The target is ribosome-binding factor A from Chloroflexota.

Target sequence: MARTREISKQRIQEGLHQVLADLLRLELRDERLQFVTITSVALDAALATAEVWVCAPAGKPNLQSKILAALDENSPLLRRELAARVRLRRIPALRFRWDPAPDHAAHMEDLIASLPDAHA

Starting minibinder: QSPSLKSLKVEFELVRKFLRKLKELIEKKGKEKAKEYFDEAEEGVKYAEEMKKEFRKRHPELAGELDEIAEELRSLFEELERLLNQ

Predicted starting complex, target first:
Amino acid sequence: MARTREISKQRIQEGLHQVLADLLRLELRDERLQFVTITSVALDAALATAEVWVCAPAGKPNLQSKILAALDENSPLLRRELAARVRLRRIPALRFRWDPAPDHAAHMEDLIASLPDAHA
Amino acid sequence: QSPSLKSLKVEFELVRKFLRKLKELIEKKGKEKAKEYFDEAEEGVKYAEEMKKEFRKRHPELAGELDEIAEELRSLFEELERLLNQ
Repeated sequence: MARTREISKQRIQEGLHQVLADLLRLELRDERLQFVTITSVALDAALATAEVWVCAPAGKPNLQSKILAALDENSPLLRRELAARVRLRRIPALRFRWDPAPDHAAHMEDLIASLPDAHA
Repeated sequence: QSPSLKSLKVEFELVRKFLRKLKELIEKKGKEKAKEYFDEAEEGVKYAEEMKKEFRKRHPELAGELDEIAEELRSLFEELERLLNQ
């Protein structure tokens, strides 16, 4: 019997997240992706598109665009490897998005460190 | 917790810490040293509100876990705004 749509979608998202993380760590040889972390995977309601949110340690100003380009370049390979590892009738298209929260957290830590000490 | 939720909680907690320290700076050292940080305080709260909005779209079942701290951020900012504009 088919599971409820929300439970099935959550399970599929978790499976995609795990397999994609493993592929990035173990199978891809693109040096631009060496330190990339997948923070979230969100499927649309039709299960046709997966938004894959990523981050990396802070670096040079254009690091974000280089990483997103590298992920797009590797998307056909990632989809083929997903097809071999997950039990889905159709592998969703992958849309890679930058997760700004880790970068902003680092920015906030820097701001906090820059504040004059109120008790000095 | 999902990685995205964990990251947002850390982010919101850091914004809260920043706002609290900025308030303390105003109280102890006066508002002149604090004025240069007002734009960053405003941007931090606006960012948190937008990230909560986007997170709700992706994970509506978890979005409520951010509500209390987001309201606290708004309240802290409104207080800072009053203190700096007196």

All structures and outcomes here are computed predictions, not laboratory measurements.

## Round 1: positions 40 and 47

Two substitutions in the binder's second helix, E to V at position 40 and Y to L at position 47, are computed to be unfavorable. V40 still touches target L111 but cannot make the glutamate's hydrogen bond to target H107. Y47 hydrogen-bonds to the target backbone at P100 and A101, whereas L47, in a changed pose, lies against target H104, H107 and M108. The lost polar bonds may explain the decline. The starting design remains the reference, the best design so far and the basis for the next round.

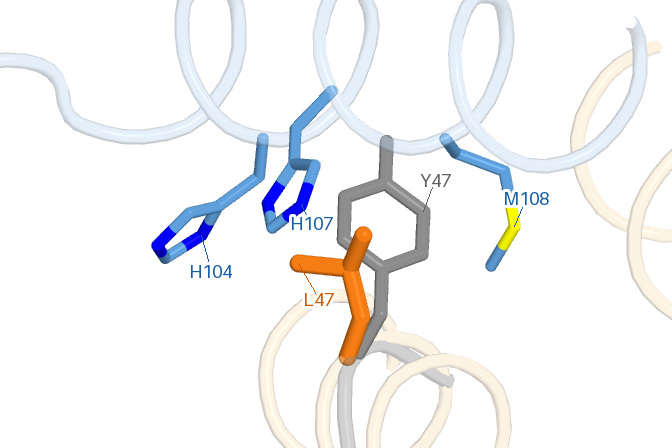
Y to L at position 47 near target H104, H107 and M108, with the old binder overlaid on the new pose, the old side chain gray, the new one orange and target residues blue. Only one of the repeated predictions is pictured each time, with dashes for its possible hydrogen bonds; the description keeps to bonds found in a majority of the models.

## Round 2: positions 18 and 58

With F to D at position 18 and R to Y at position 58, predicted affinity falls sharply. In the reference, F18 on the first helix nestles among target M108, L111, I112 and L115, while R58 on the second meets target A42 and W53. The variant cannot be placed reliably on the target. Putting a charge into that hydrophobic patch is a likely cause, though position 58 may contribute.

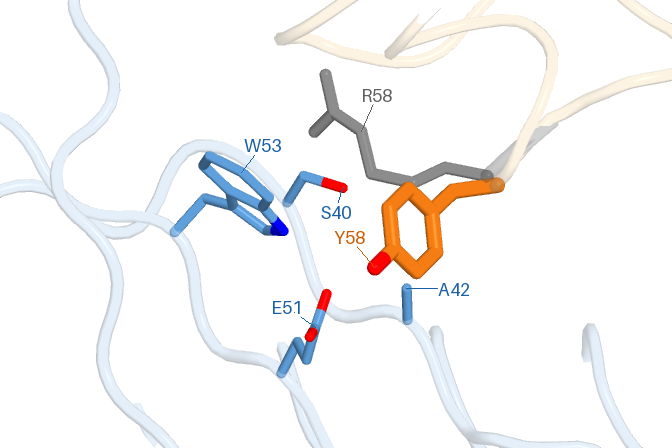
R to Y at position 58, overlaid on the earlier pose, near target S40, A42, E51 and W53.

## Round 3: positions 11 and 24

Predicted binding is much weaker after E to K at position 11 and E to H at position 24, both in the first helix. Binder E11 hydrogen-bonds to target H104 and the backbone of A105, and binder E24 to target H119. No dependable pose emerges for the variant. Disrupting these bonds or reversing the charge at position 11 could be responsible.

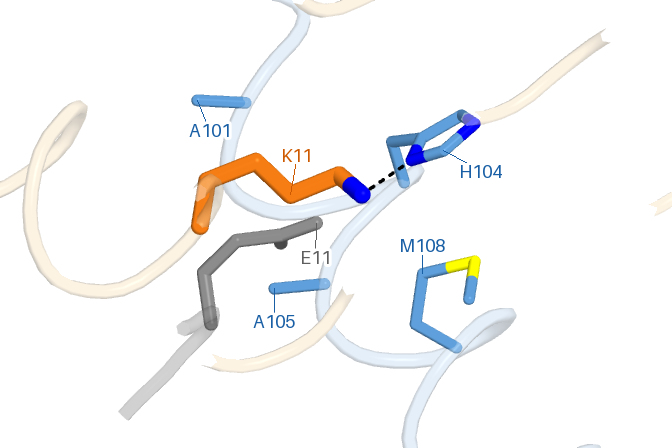
E to K at position 11, with target A101, H104, A105 and M108.

## Round 4: positions 33 and 61

Changing K to L at position 33 and E to Q at position 61 leaves predicted affinity about the same. K33, in the second helix, only grazes target P116, and L33 has no lasting contact. In the third helix, Q61 removes a negative charge near target E6, with no evident benefit. Both sites seem peripheral, and neither substitution is kept.

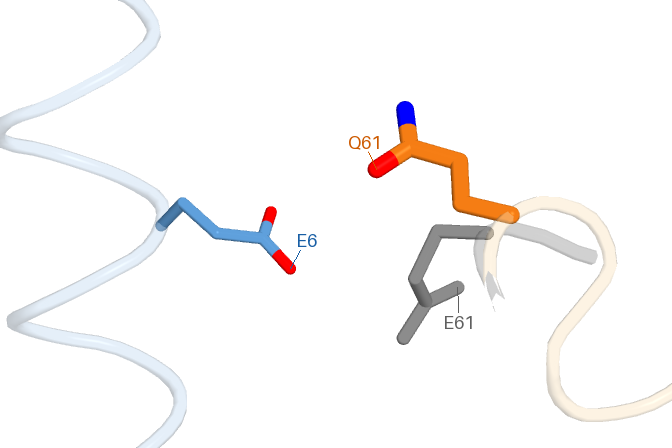
E to Q at position 61 beside target E6, with the old binder overlaid on the new pose.

## Round 5: positions 11 and 14

The variant with E to I at position 11 and L to Q at position 14 ranks about level with the reference, which stays. I11 gives up the glutamate's hydrogen bonds and touches target A101. One turn along, Q14 keeps the leucine's contacts with target A105 and E109, reaches M108 and adds a hydrogen bond to E109. Some contacts vanish elsewhere, including the backbone bond from binder S4 to target T39, so gains and losses may cancel.

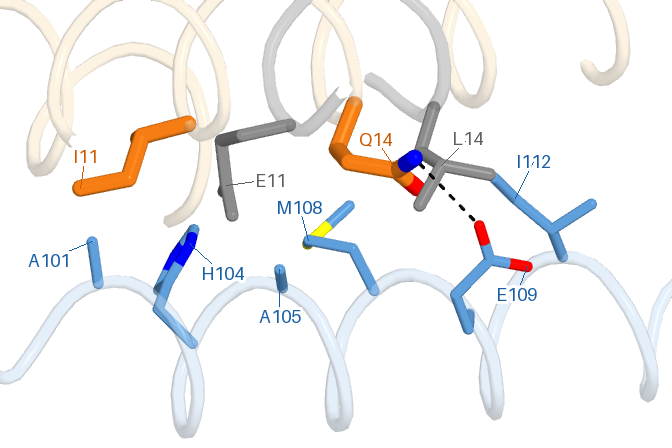
L to Q at position 14 and E to I at position 11, with target A101, H104, A105, M108 and E109.

## Round 6: positions 14 and 29

Pairing L to Q at position 14 with K to Y at position 29 is computed to be neutral. This time Q14 rests on target M108, without the bond to E109. Late in the first helix, Y29 hydrogen-bonds to the target backbone at A118, where K29 uses A120. This looks like an exchange of comparable contacts, and the reference stands.

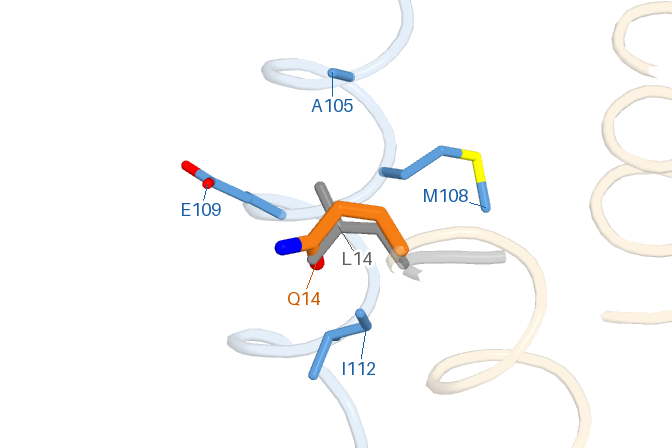
L to Q at position 14, with target A105, M108, E109 and I112.

## Round 7: positions 3 and 18

Predicted affinity decreases with P to Y at position 3 and F to W at position 18. P3, in the binder's opening loop, lies against target H17 and T39 in the reference, but the variant's placement is too uncertain to assign contacts. Tryptophan, though hydrophobic, may be too bulky for the patch that holds F18. The loop substitution could also be at fault.

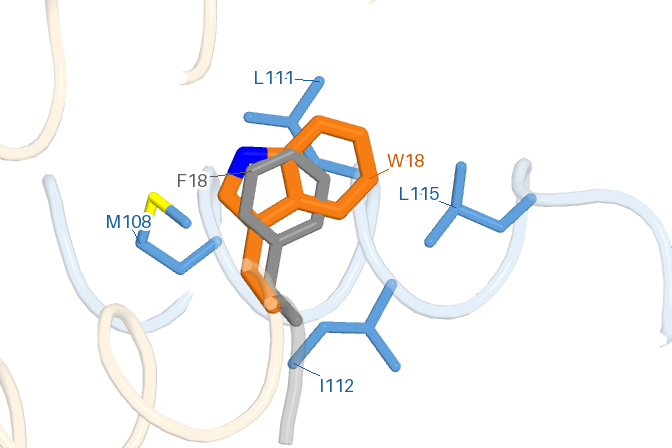
F to W at position 18, with target M108, L111, I112 and L115.

## Round 8: positions 3 and 22

After P to S at position 3 and L to I at position 22, predicted binding is essentially unchanged. S3 trades the proline's packing for a hydrogen bond to the backbone of target T39, while either residue at position 22 merely brushes target L115. Elsewhere, binder E61 gains contact with target Q10, and binder Y37 loses its bond to the backbone of target S114. These shifts apparently balance, and neither substitution carries forward.

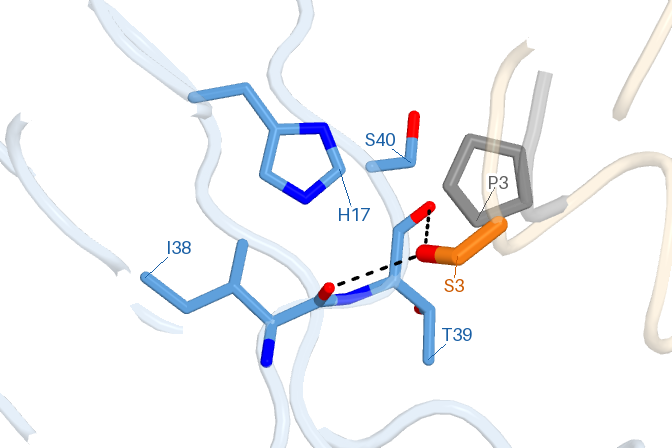
P to S at position 3, with target H17, I38, T39 and S40.

## Round 9: positions 3 and 40

The design ranks worse with P to Q at position 3 and E to T at position 40. Q3 keeps contact with target T39 but not H17. T40 retains target L111 but loses the bond to H107, as valine does in round 1. Binder Y37 again loses its backbone bond, but round 8 tolerates that, making the H107 bond the stronger suspect.

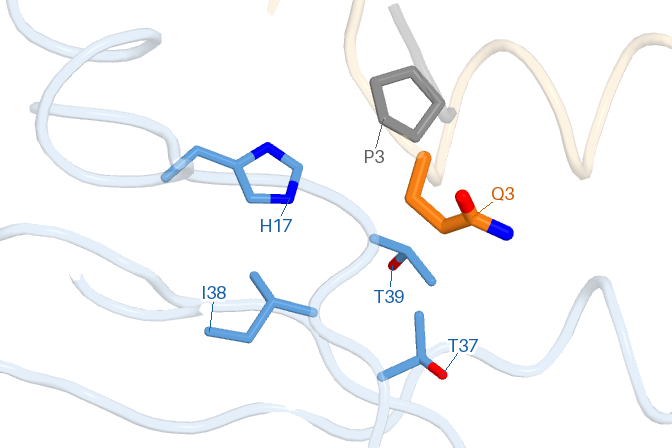
P to Q at position 3, with target H17, T37, I38 and T39.

## Round 10: positions 2 and 11

With S to V at position 2 and E to L at position 11, predicted affinity rises. S2 has no stable partner, whereas V2 makes a backbone hydrogen bond to target W53. L11 replaces polar bonds with nonpolar packing against target H104 and A105.

The opening loop also relocates: binder P3 leaves target H17 and T39 for P100 and A101, and binder S4 leaves target T39 for W53. The gain could come from this rearrangement, the leucine's fit, or both. This variant becomes the reference.

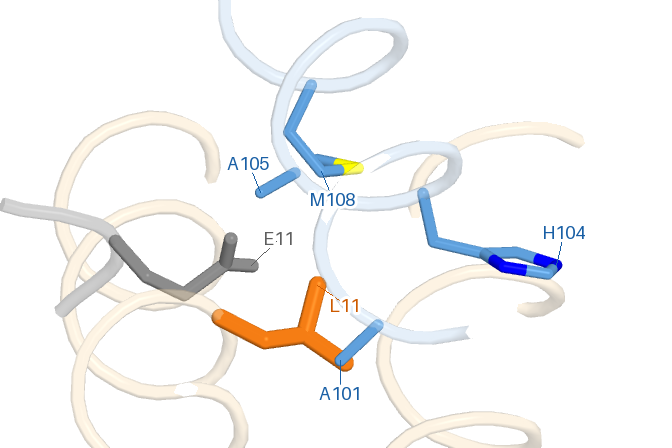
E to L at position 11, with target A101, H104, A105 and M108.

## Round 11: positions 3 and 7

Substituting P to I at position 3 and S to K at position 7 is computed to be strongly unfavorable. S7, early in the first helix, hydrogen-bonds to target D99 and touches P102, while K7 instead meets target T39. Position 3 moves from target P100 and A101 to S40, and binder V2 and S4 both let go of target W53. The loop's new placement may depend on a rigid proline, a small serine, or the two together.

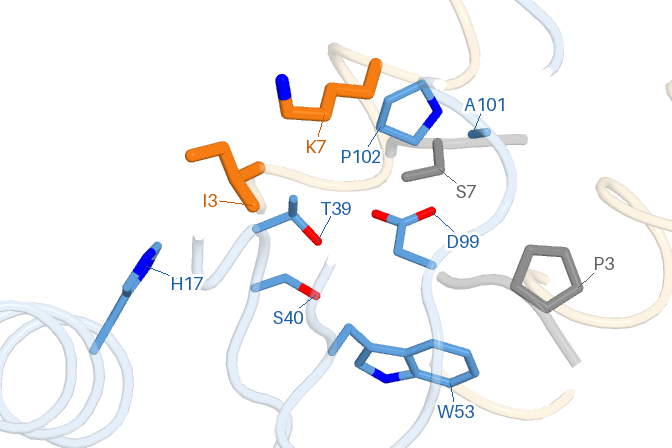
S to K at position 7 and P to I at position 3, with target T39, S40, W53, D99, A101 and P102.

## Round 12: positions 2 and 40

Predicted binding is weaker with V to M at position 2 and E to Y at position 40. M2 loses the backbone bond and only skims target W53, W98 and P100. Y40 preserves contact with target L111 but not the bond to H107. Each site gives up a hydrogen bond, so either could account for the result.

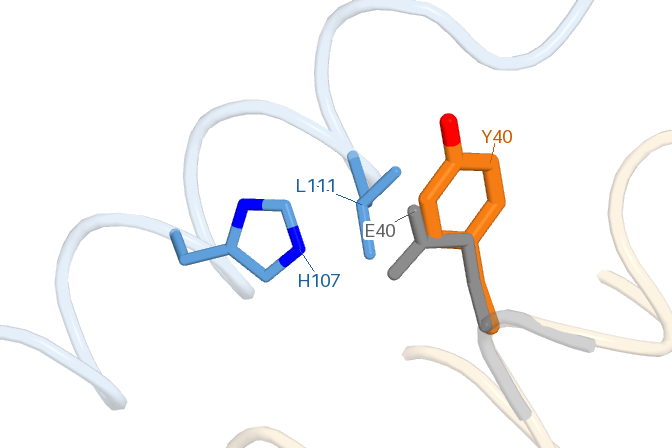
E to Y at position 40, with target H107 and L111.

## Round 13: positions 11 and 40

The combination of L to K at position 11 and E to N at position 40 ranks far worse. It replaces the residues that engage target H104 and A105, and H107 and L111, and yields no trustworthy pose. Lysine at position 11 accompanies a steep drop here and in round 3, suggesting that positive charge suits this site poorly, although neither round isolates it.

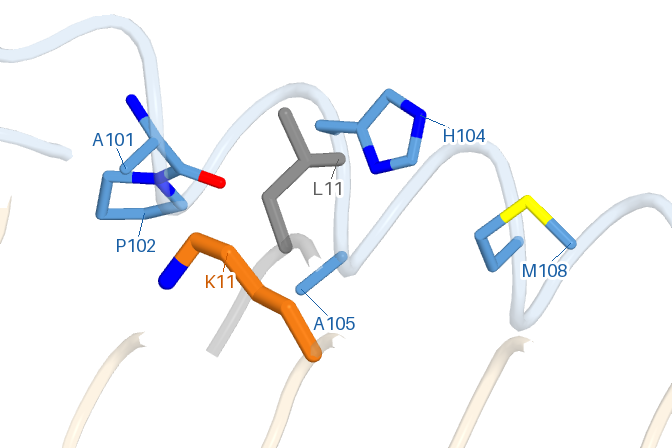
L to K at position 11, with target A101, P102, H104, A105 and M108.

## Round 14: positions 51 and 59

Predicted affinity increases after M to F at position 51 and H to Y at position 59. In the current reference, M51 on the second helix makes no persistent contact, but F51 reaches target P100, A101 and H104. In the following loop, H59 hardly meets target E51 and W53, whereas Y59 hydrogen-bonds to the first and leans on the second. The larger rings plausibly bridge gaps at the interface, and both enter the reference.

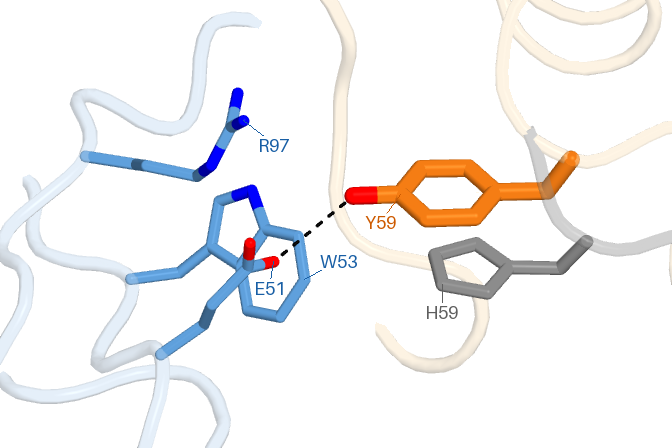
H to Y at position 59, with target E51, W53 and R97.

## Round 15: positions 2 and 17

With V to E at position 2 and K to M at position 17, predicted affinity falls. E2 keeps the backbone bond to target W53 and adds a salt bridge to target R97. M17, in the first helix, touches target I112 just as the lysine does. The contacts do not explain the decline, and they show that an extra salt bridge need not improve a design.

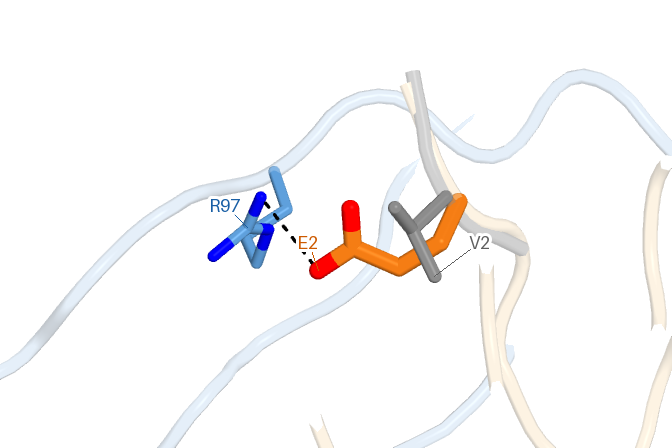
V to E at position 2, beside target R97.

## Round 16: positions 12 and 47

Changing F to Q at position 12 and Y to T at position 47 is computed to be favorable. Position 12, in the first helix, has no consistent target contact before or after. In this reference Y47 already lacks its original hydrogen bonds, and the smaller T47 maintains its contact with target H104. The contacts leave the gain unexplained, but both substitutions are kept.

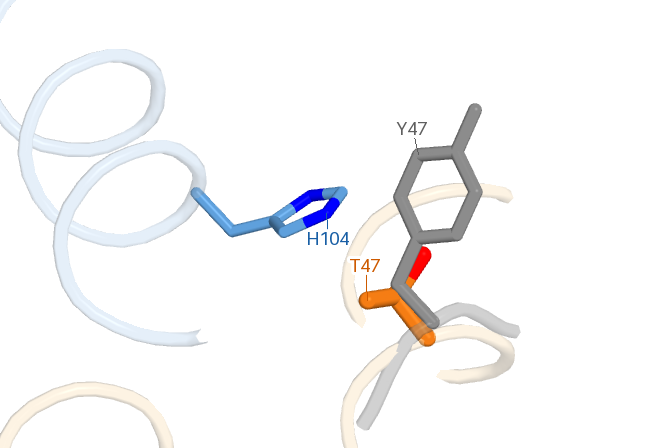
Y to T at position 47, beside target H104.

## What the predictions favor

The round 16 design is the best overall and ranks far better than the start, with a confidently predicted interface. It carries V2, L11, Q12, T47, F51 and Y59.

Final sequence: QVPSLKSLKVLQELVRKFLRKLKELIEKKGKEKAKEYFDEAEEGVKTAEEFKKEFRKRYPELAGELDEIAEELRSLFEELERLLNQ

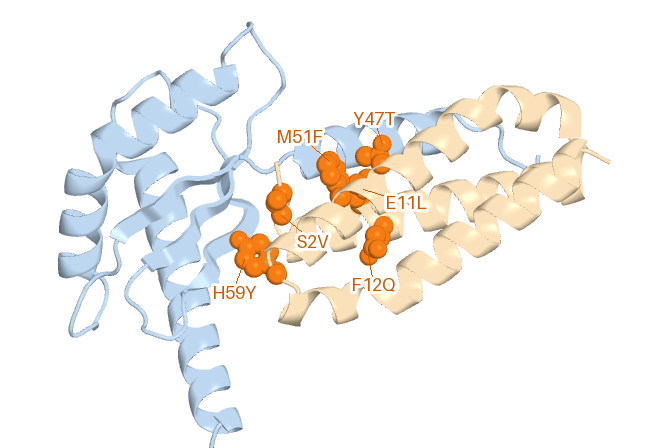
The final complex, with the target pale blue, the binder pale orange and side chains that differ from the start as orange spheres.

The predictions favor a hydrophobic binder face along the target stretch from H104 to L115, formed by L11, L14, V15 and F18, although position 14 tolerates glutamine. Beside it, they favor glutamate at binder position 40 to bond with target H107: every variant replacing it ranks worse. Aromatic F51 and Y59 extend the interface to target P100 and to target E51 and W53, respectively, while a small threonine suffices at position 47. At the binder's N-terminus, compact V2, P3, S4 and S7 fit against target W53 and D99 to P102.

The changes to avoid are lysine at binder position 11, aspartate or tryptophan at 18, methionine or glutamate at 2, and isoleucine at 3 combined with lysine at 7. Because every round changes two residues, these preferences for individual positions remain inferences.